Engineer: How does a small protein hold a surface that mixes acidic side chains, an exposed strand and aromatic rings? Burying a charge costs energy unless it finds a partner. The target is Immunity protein 53 from Flavobacteriales, possibly just one domain of it.

Target sequence: MSINLVPIVEAIYNYYNEFTYVKLIIQYEFTESGSYKFLIRYVSDSGELIPTEIDSDPIDDEIEKVSEYFETKINTEEKFNRFIIEINNDKTYSQKQYWDVKKEKQDLLNSAEVFYQWVNERMMSMIFEYEKDNDIVPTEYDSDGDLEYLSSWDSGVFTFHINEKNNLEYKVVLTKDEKERTLDFPLKDYFIEGILDHYKVTNNELSDEWKPWNTMILKSLHYDIPYDKRDEFVNYILE

Starting minibinder, 66 residues: VIVRLRPRGGDKASIRRAVREVAPDLRPYRTKERLKEFLLEQMPDVDPEIIDDEFVDELLPLVVRR

In silico complex, binder last:
């Protein structure tokens, strides 16, 4: 099945009819499941490539035509994850489509690289709950006699191991003033599932970049959240 | 930039995969409430009870970054 681009070309060309440009570049970037990013840039008279925005509501149907075309091709040898339309200022246009293998892998790598931050923050939340449940409130009085809340630790080492039965084993070691302590508390189910999913993705989808592993060690350095700032920290990270 | 989420199914596994695939472009939605709102808006045909707070917490690691 071929695609008729005239409707989308006409809609976008007309939207920009009062603008000065050499050409418009419309770029779709599809994921394998069919999610996509749609962006427009123009080439100025000076040759600069400038991002621009369009109100997509009036042309939503036209934008979706390319997504529908993607769905007809994704399970064929003609699959693509990049679709590009170039519109000249005389309304002539061209298209190209191709499969960018590096984009697919890079998307997974980006997701994997940010995962450690989520782990640290959720471990901190569970440690804060553990300390609250055990009446651990590190405070001292400052020189003015006011109560001052201290950090519960200077650093931490979180070890996660996926055993031969695909169950998660873990160890939480905190250091305060060069003294280590090991905490023993249950991890929440959603956190366990997040680590197991990360394990599957990195071992199965990223094997060219990461060697197979069954142990992850996170070193939480410079993570100093005073007791009275714990709720504020969680809200800030979630915002 | 316009981002459209199109999971292959309405189940949690399909949604998680779709979010992982577009995660670098979800920076504006890196809070729990913003991510939940985005998911409900993008998937009106999905049972909203599937997009509960616990599930959004499972998805946040895919979106949140330093």
């Amino acid at each position: 099945m071929s695609i008729n681009l005239v409707p989308i070309v006409e809609a976008i060309y007309n939207y920009y009819n009062e603008f000065t440009y050499v050409k418009l570049i419309i770029q779709y970037e599809f994921t394998e499941s069919g999610s996509y990013k749609f962006l427009i840039r123009y080439v100025s008279d000076s040759g600069e490539l400038i991002p621009t925005e369009i109100d997509s509501d009036p042309i939503d149907d036209e934008i979706e035509k390319v997504s529908e075309y993607f769905e007809t091709k994704i399970n064929t040898e003609e699959k693509f994850n990049r679709f590009i339309i170039e519109i000249n200022n005389d309304k002539t246009y061209s298209q190209k489509q191709y499969w960018d293998v590096k984009k697919e892998k890079q998307d997974l790598l980006n997701s994997a690289e940010v995962f450690y931050q989520w782990v640290n923050e959720r471990m901190m939340s569970m440690i804060f709950e553990y300390e609250k449940d055990n009446d651990i409130v590190p405070t001292e009085y400052d020189s003015d006699g006011d109560l001052e809340y201290l950090s519960s630790w200077d650093s931490g080492v979180f070890t996660f191991h996926i055993n031969e039965k695909n169950n998660l084993e873990y160890k939480v070691v905190l250091t305060k003033d060069e003294k280590e302590r090991t905490l023993d508390f249950p991890l929440k189910d959603y956190f366990i599932e997040g680590i197991l999913d990360h394990y599957k993705v990195t071992n199965n989808e990223l094997s060219d970049e990461w060697k197979p592993w069954n142990t992850m060690i996170l070193k939480s350095l410079h993570y100093d959240i005073p007791y009275d700032k714990r709720d504020e920290f969680v809200n800030y990270i979630l915002e | 930039v316009i981002v459209r989420l199109r999971p292959r199914g309405g189940d949690k596994a399909s949604i998680r995969r779709a979010v992982r695939e577009v995660a670098p472009d979800l920076r504006p939605y890196r809070t729990k409430e913003r991510l939940k709102e985005f998911l409900l808006e993008q998937m009106p045909d999905v049972d909203p009870e599937i997009i509960d707070d616990e599930f959004v917490d499972e998805l946040l690691p895919l979106v949140v970054r330093r």

Analyst: The structures, and every verdict on whether a mutation helps or hurts binding, are computed rather than measured.

Engineer: The first round makes R6L and R66M in the binder. Arg6 lies against target Gly34 and Ser35 and forms a salt bridge with Glu64, while Arg66 rests on target Gln117. Is this a weaker binder?

Analyst: Yes, it is predicted to be weaker, and no reliable pose emerges. Leucine cannot keep the salt bridge, which may matter, but either mutation could be responsible.

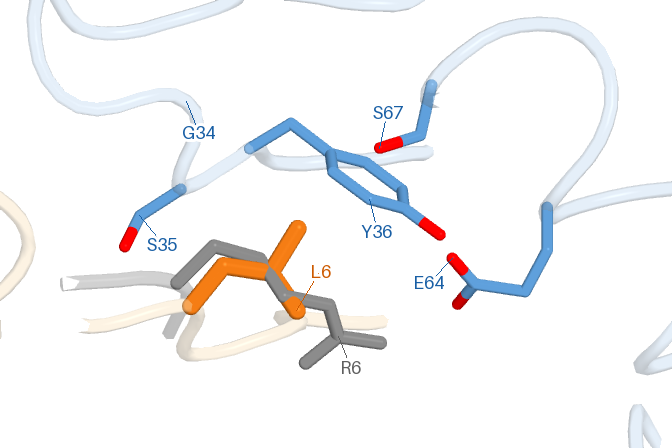
R6L near target Gly34, Ser35 and Glu64, with the old side chain gray, the new one orange and target residues blue. Throughout, dashed lines are the polar contacts of just the one model drawn; the text counts only contacts that most of the models share.

Engineer: Binder Leu5, in a loop, only grazes target Ser35. Could L5Y give a tighter hold?

Analyst: No, the predicted hold is far looser, and the binder's placement becomes uncertain. So slight a contact doesn't explain that, though the larger ring may not fit the loop.

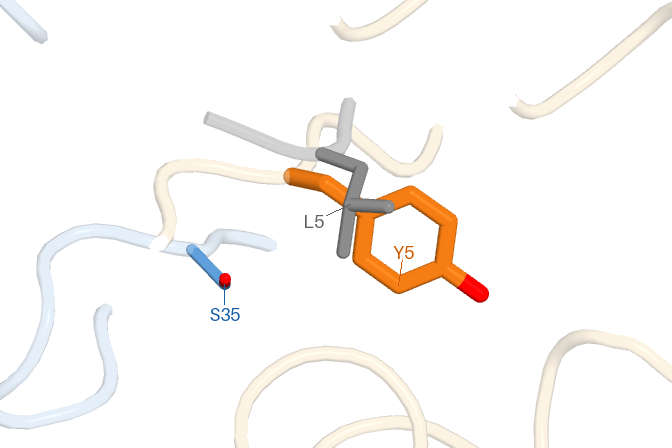
L5Y beside target Ser35.

Engineer: Binder Arg4, on the first strand, pairs backbones with target Tyr36, packs against it, hydrogen-bonds to Ser56 and forms a salt bridge with Asp60. True or false: R4E strengthens binding.

Analyst: False; predicted binding gets far weaker, with no dependable pose. Glutamate could still pair backbones, so the likely trouble is a negative charge facing target Asp60.

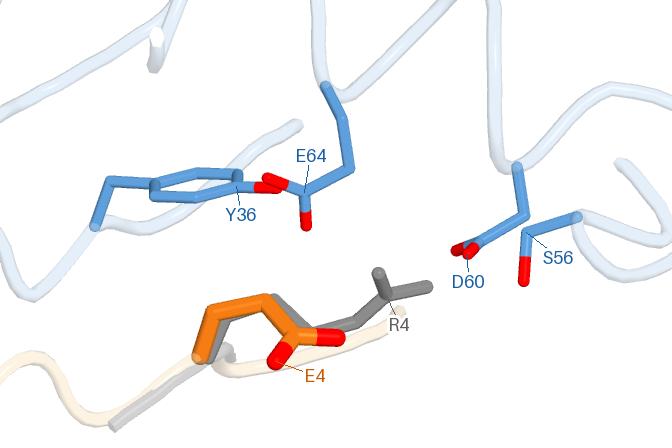
R4E laid onto the earlier pose, with target Tyr36, Ser56, Asp60 and Glu64.

Engineer: Assume E21D and E58K are introduced. Binder Glu21 hydrogen-bonds to target Thr31 and Ser33, and binder Glu58 lies on target Tyr190, near the like charge of Glu193. Is binding predicted to drop?

Analyst: Yes, predicted to drop. Lys58 reaches target Tyr236 and Glu239, but Asp21 keeps no lasting contact, and binder Arg20 loses its salt bridge to target Asp197. Aspartate may be too short for the old hydrogen bonds, though its effect isn't isolated.

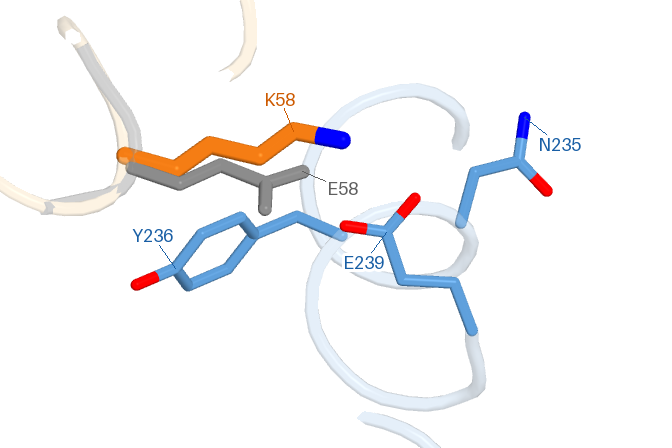
E58K with target Asn235, Tyr236 and Glu239, the old binder laid onto the new pose.

Engineer: Next come R20M, E58D and L62I. Besides that bridge, Arg20 touches target Ser111. Glu58 lies on target Tyr190, and Leu62 brushes target Val114. Do these disrupt association?

Analyst: No, predicted association is greatly promoted, and this becomes the current lead. Met20 settles against target Val114 and Phe115, and Ile62 against Val114 and Trp118. Asp58 makes a backbone hydrogen bond with that tryptophan, and binder Ala13 meets target Asp197. Covering this hydrophobic patch plausibly repays the lost salt bridge, but the credit belongs to the trio.

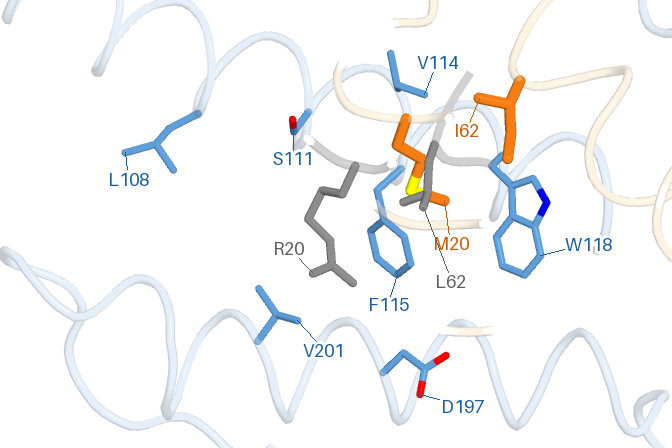
R20M and L62I with target Ser111, Val114, Phe115, Trp118 and Asp197.

Engineer: Binder Pro24 sits in a loop with no lasting target contact. How would binding shift with P24D?

Analyst: It is predicted to strengthen, so P24D joins the current lead. Asp24 only skims target Asn110. Elsewhere, binder Arg66 gains a salt bridge to target Glu113, and binder Arg16 eases off target Gly194. Removing proline may let the loop settle differently, since the new contact itself explains little.

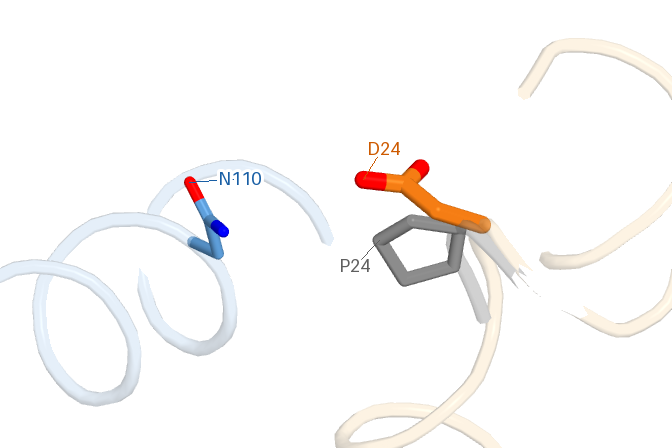
P24D beside target Asn110.

Engineer: Another loop proline, binder Pro7, lightly touches target Ser35. Might P7Q make a weaker binder?

Analyst: Yes, far weaker in the prediction. Gln7 grazes target Ser33, while contacts elsewhere in the current lead disappear: binder Met20 with target Trp118, Ala23 with target Val114, and Arg66 with target Glu113. This proline's rigidity may help position the whole binder.

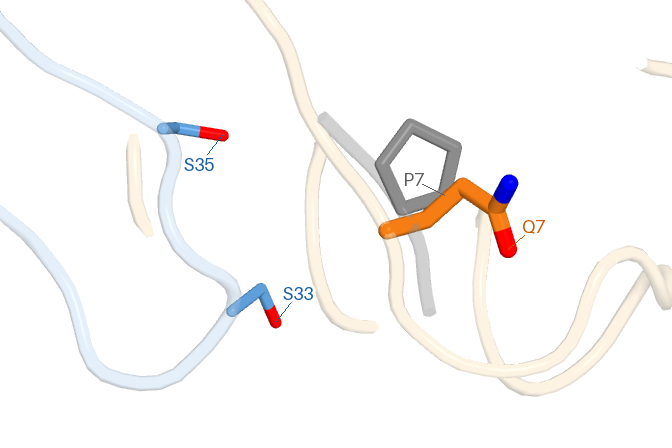
P7Q with target Ser33 and Ser35.

Engineer: Binder Arg65, on the third helix, has no consistent partner on the target. Could R65L tighten the hold?

Analyst: No, the modelled hold is much looser. Leu65 meets target Gln117 and binder Asp24 hydrogen-bonds to target Asn110, but Met20 leaves target Val114 and Trp118, and Ala13 leaves target Asp197. The new contacts seem to come at the expense of more valuable packing.

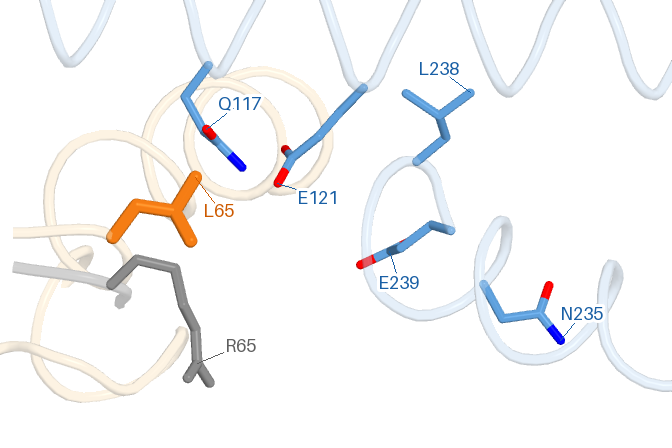
R65L with target Gln117, Glu121 and Leu238.

Engineer: Now L5Y, E21D and P61D together. Leu5 grazes target Ser35, Glu21 bonds to target Thr31 and Ser33, and Pro61 rests on target Glu121. True or false: these strengthen binding.

Analyst: False; computed binding gets far weaker, and no trustworthy pose remains. L5Y alone is very damaging in the starting design and may suffice here. Asp61 could also repel target Glu121.

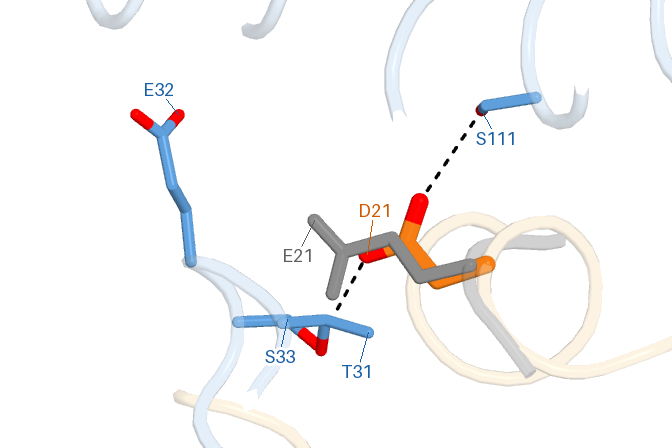
E21D with target Thr31, Glu32 and Ser33.

Engineer: Binder Arg6 still lies along target Gly34 and Ser35 and pairs with Glu64. With R6T alone, is binding predicted to drop?

Analyst: Yes, predicted to drop steeply. Thr6 hydrogen-bonds to the backbone of Gly34 and Ser35, but the salt bridge is gone. Binder Arg17 and Asp57 pick up contacts, while Ala23 leaves target Val114. Both replacements at position 6 lack arginine's reach and charge, which suggests those matter.

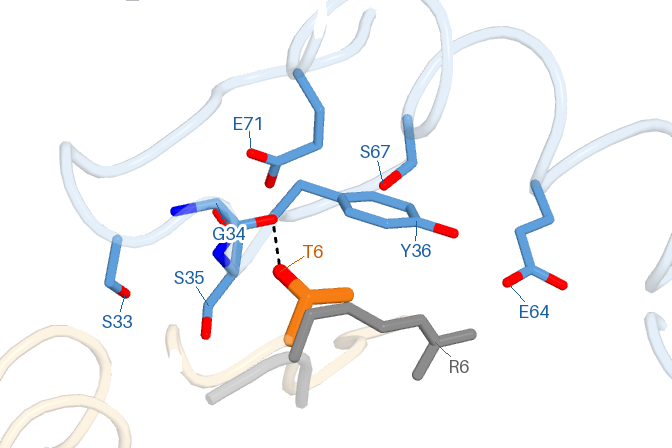
R6T with target Gly34, Ser35 and Glu64.

Engineer: Take A18S with M20R. Binder Ala18 just reaches target Ser35, and Met20 covers target Val114, Phe115 and Trp118. Does the pair disrupt association?

Analyst: Yes, predicted association is badly disrupted. Ser18 only brushes target Ser33 and Ser35, as Arg20 does Ser111 and Phe115. Binder Ala13, Ala23 and Ile62 lose packing too. Returning a charge to the hydrophobic patch is the likely cost, though A18S may contribute.

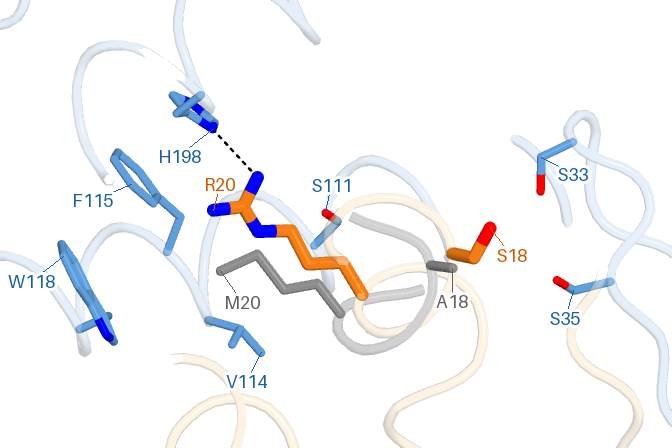
M20R and A18S with target Ser35, Ser111, Val114, Phe115 and Trp118.

Engineer: Binder Val1 sits against target Lys37 and Leu39, while Asp58 bonds to target Trp118 and touches Tyr190. How would binding shift with V1R and D58F?

Analyst: It is expected to weaken greatly. Arg1 keeps Leu39 but brings a positive charge beside Lys37. Phe58 packs against both target rings but loses the hydrogen bond, and binder Ala13, Met20 and Ala23 each lose a contact. Repulsion, added bulk or both could be at fault.

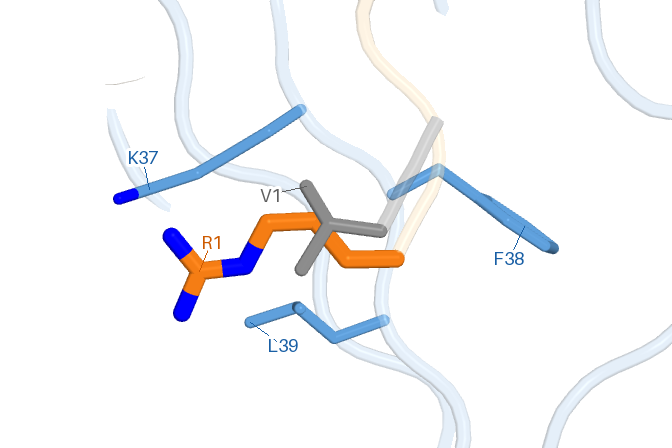
V1R with target Lys37, Phe38 and Leu39.

Engineer: What about E21R, D25F and D58E? Glu21 bonds to target Thr31 and Ser33, Asp25 forms a salt bridge with target Lys37, and Asp58 contacts target Trp118 and Tyr190. Is that a weaker binder?

Analyst: Yes, a much weaker one by prediction. Arg21 trades its hydrogen bonds for a salt bridge with target Glu104, Phe25 touches Lys37 without pairing its charge, and Glu58 scarcely reaches Tyr190. Binder Met20 also slips off target Val114 and Trp118. The losses probably add up, but they can't be apportioned.

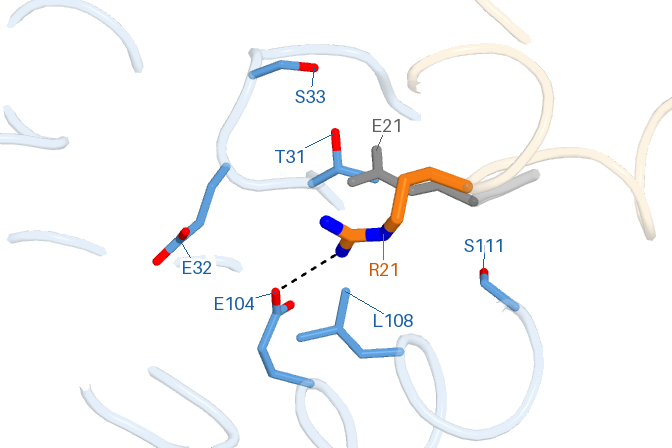
E21R with target Thr31, Ser33, Glu104 and Leu108.

Engineer: Binder Ile2 pairs backbones with target Phe38 and packs against it and Ser56. Could I2R give a tighter hold?

Analyst: No, the computed hold is looser. That is despite Arg2 keeping its Phe38 contacts and adding salt bridges to target Asp55 and Asp57. The contacts don't explain it. Perhaps branched isoleucine suits the strand better, and the bridges barely repay the cost of shedding water.

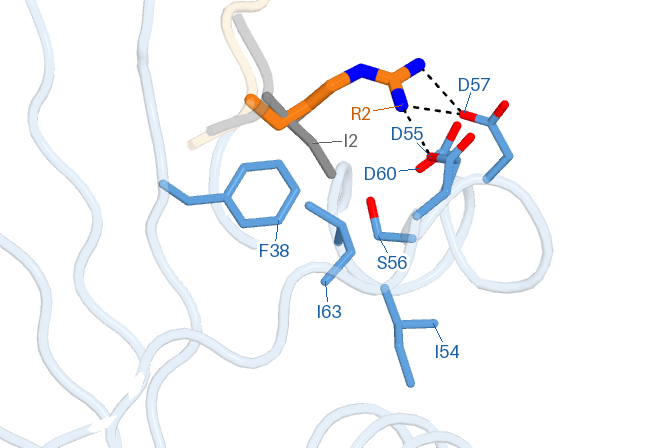
I2R with target Phe38, Asp55, Ser56 and Asp57.

Engineer: Binder Arg16 skims target Glu193, Gly194 and Asp197, and Arg65 still has no regular partner. True or false: R16L with R65S strengthens binding.

Analyst: True, predicted binding improves, and both enter the current lead. Leu16 packs against target Trp118, while Ser65 grazes target Glu121. Binder Lys12 gains target Tyr190, and Ala13 moves from target Asp197 to Glu193. On the other hand, binder Asp11 nears that same glutamate and Arg66 loses its salt bridge. Better coverage of the tryptophan is a plausible reason, but neither mutation appears alone.

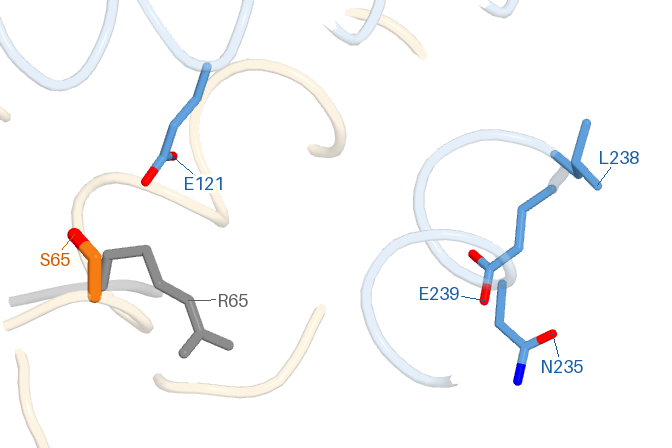
R65S with target Glu121, Asn235, Leu238 and Glu239.

Engineer: Binder Ile62 also rests on target Trp118. Assume I62D is introduced. Is binding predicted to drop?

Analyst: Yes, the predicted drop is large. Asp62 pairs with target Arg122, but sits near Glu121 and gives up the tryptophan. Binder Arg66 regains its salt bridge, while Arg17 loses one with target Asp197. Charge pairs apparently cannot replace nonpolar packing here.

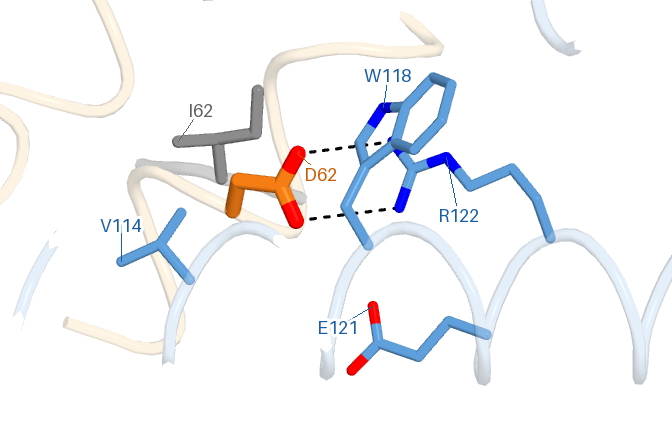
I62D with target Trp118, Glu121 and Arg122.

Engineer: Consider A13G, R17N and M20E on the binder's first helix. Ala13 touches target Glu193, Arg17 bridges to target Glu32 and Asp197, and Met20 covers the hydrophobic patch. How would binding shift?

Analyst: It is predicted to weaken sharply, and the pose moves. Gly13 hydrogen-bonds to target Glu121 and Asn17 to target Ser111, but both bridges vanish. Glu20 approaches the like charge of target Glu113, and binder Leu16 leaves target Trp118. Lost pairing, misplaced charge and a helix loosened by glycine could all contribute.

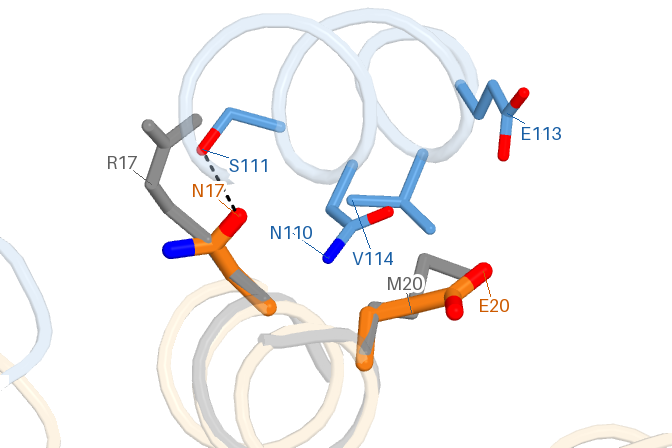
M20E and R17N with target Ser111, Glu113 and Val114, the old binder laid onto the new pose.

Engineer: Which design comes out best overall?

Analyst: The one carrying R16L, R20M, P24D, E58D, L62I and R65S. It is predicted to bind far better than the start, with a confidently modelled interface.

Final sequence: VIVRLRPRGGDKASILRAVMEVADDLRPYRTKERLKEFLLEQMPDVDPEIIDDEFVDDLLPIVVSR

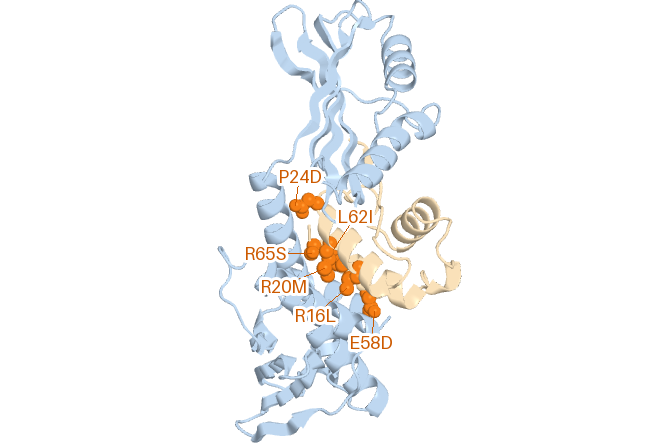
The final complex, with the target pale blue, the binder pale orange and side chains that differ from the start as orange spheres.

Engineer: So what does this target want from a binder?

Analyst: The predictions favor two anchors. One is a strand and its following loop. Binder Ile2 and Arg4 pair backbones with target Phe38 and Tyr36, while long positive side chains at 4, 6 and 8 reach target Asp60, Glu64 and Glu71. The other is nonpolar cover for target Val114, Phe115 and Trp118, supplied by binder Leu16, Met20, Ala23 and Ile62.

Around these, the favored design has matched polar partners: Arg17 for target Glu32 and Asp197, Glu21 for target Thr31 and Ser33, Asp25 for target Lys37, and Asp58 for target Lys188 and Tyr190. Their individual worth is less certain, since they change only in combinations. Single mutations favor keeping binder Leu5 and Pro7, and placing aspartate at 24.

The predictions argue against charges at binder positions 20 and 62, removing the arginines at 4 and 6, arginine at 2 and leucine at 65. They also warn against any new contact that comes at the cost of packing on the hydrophobic patch.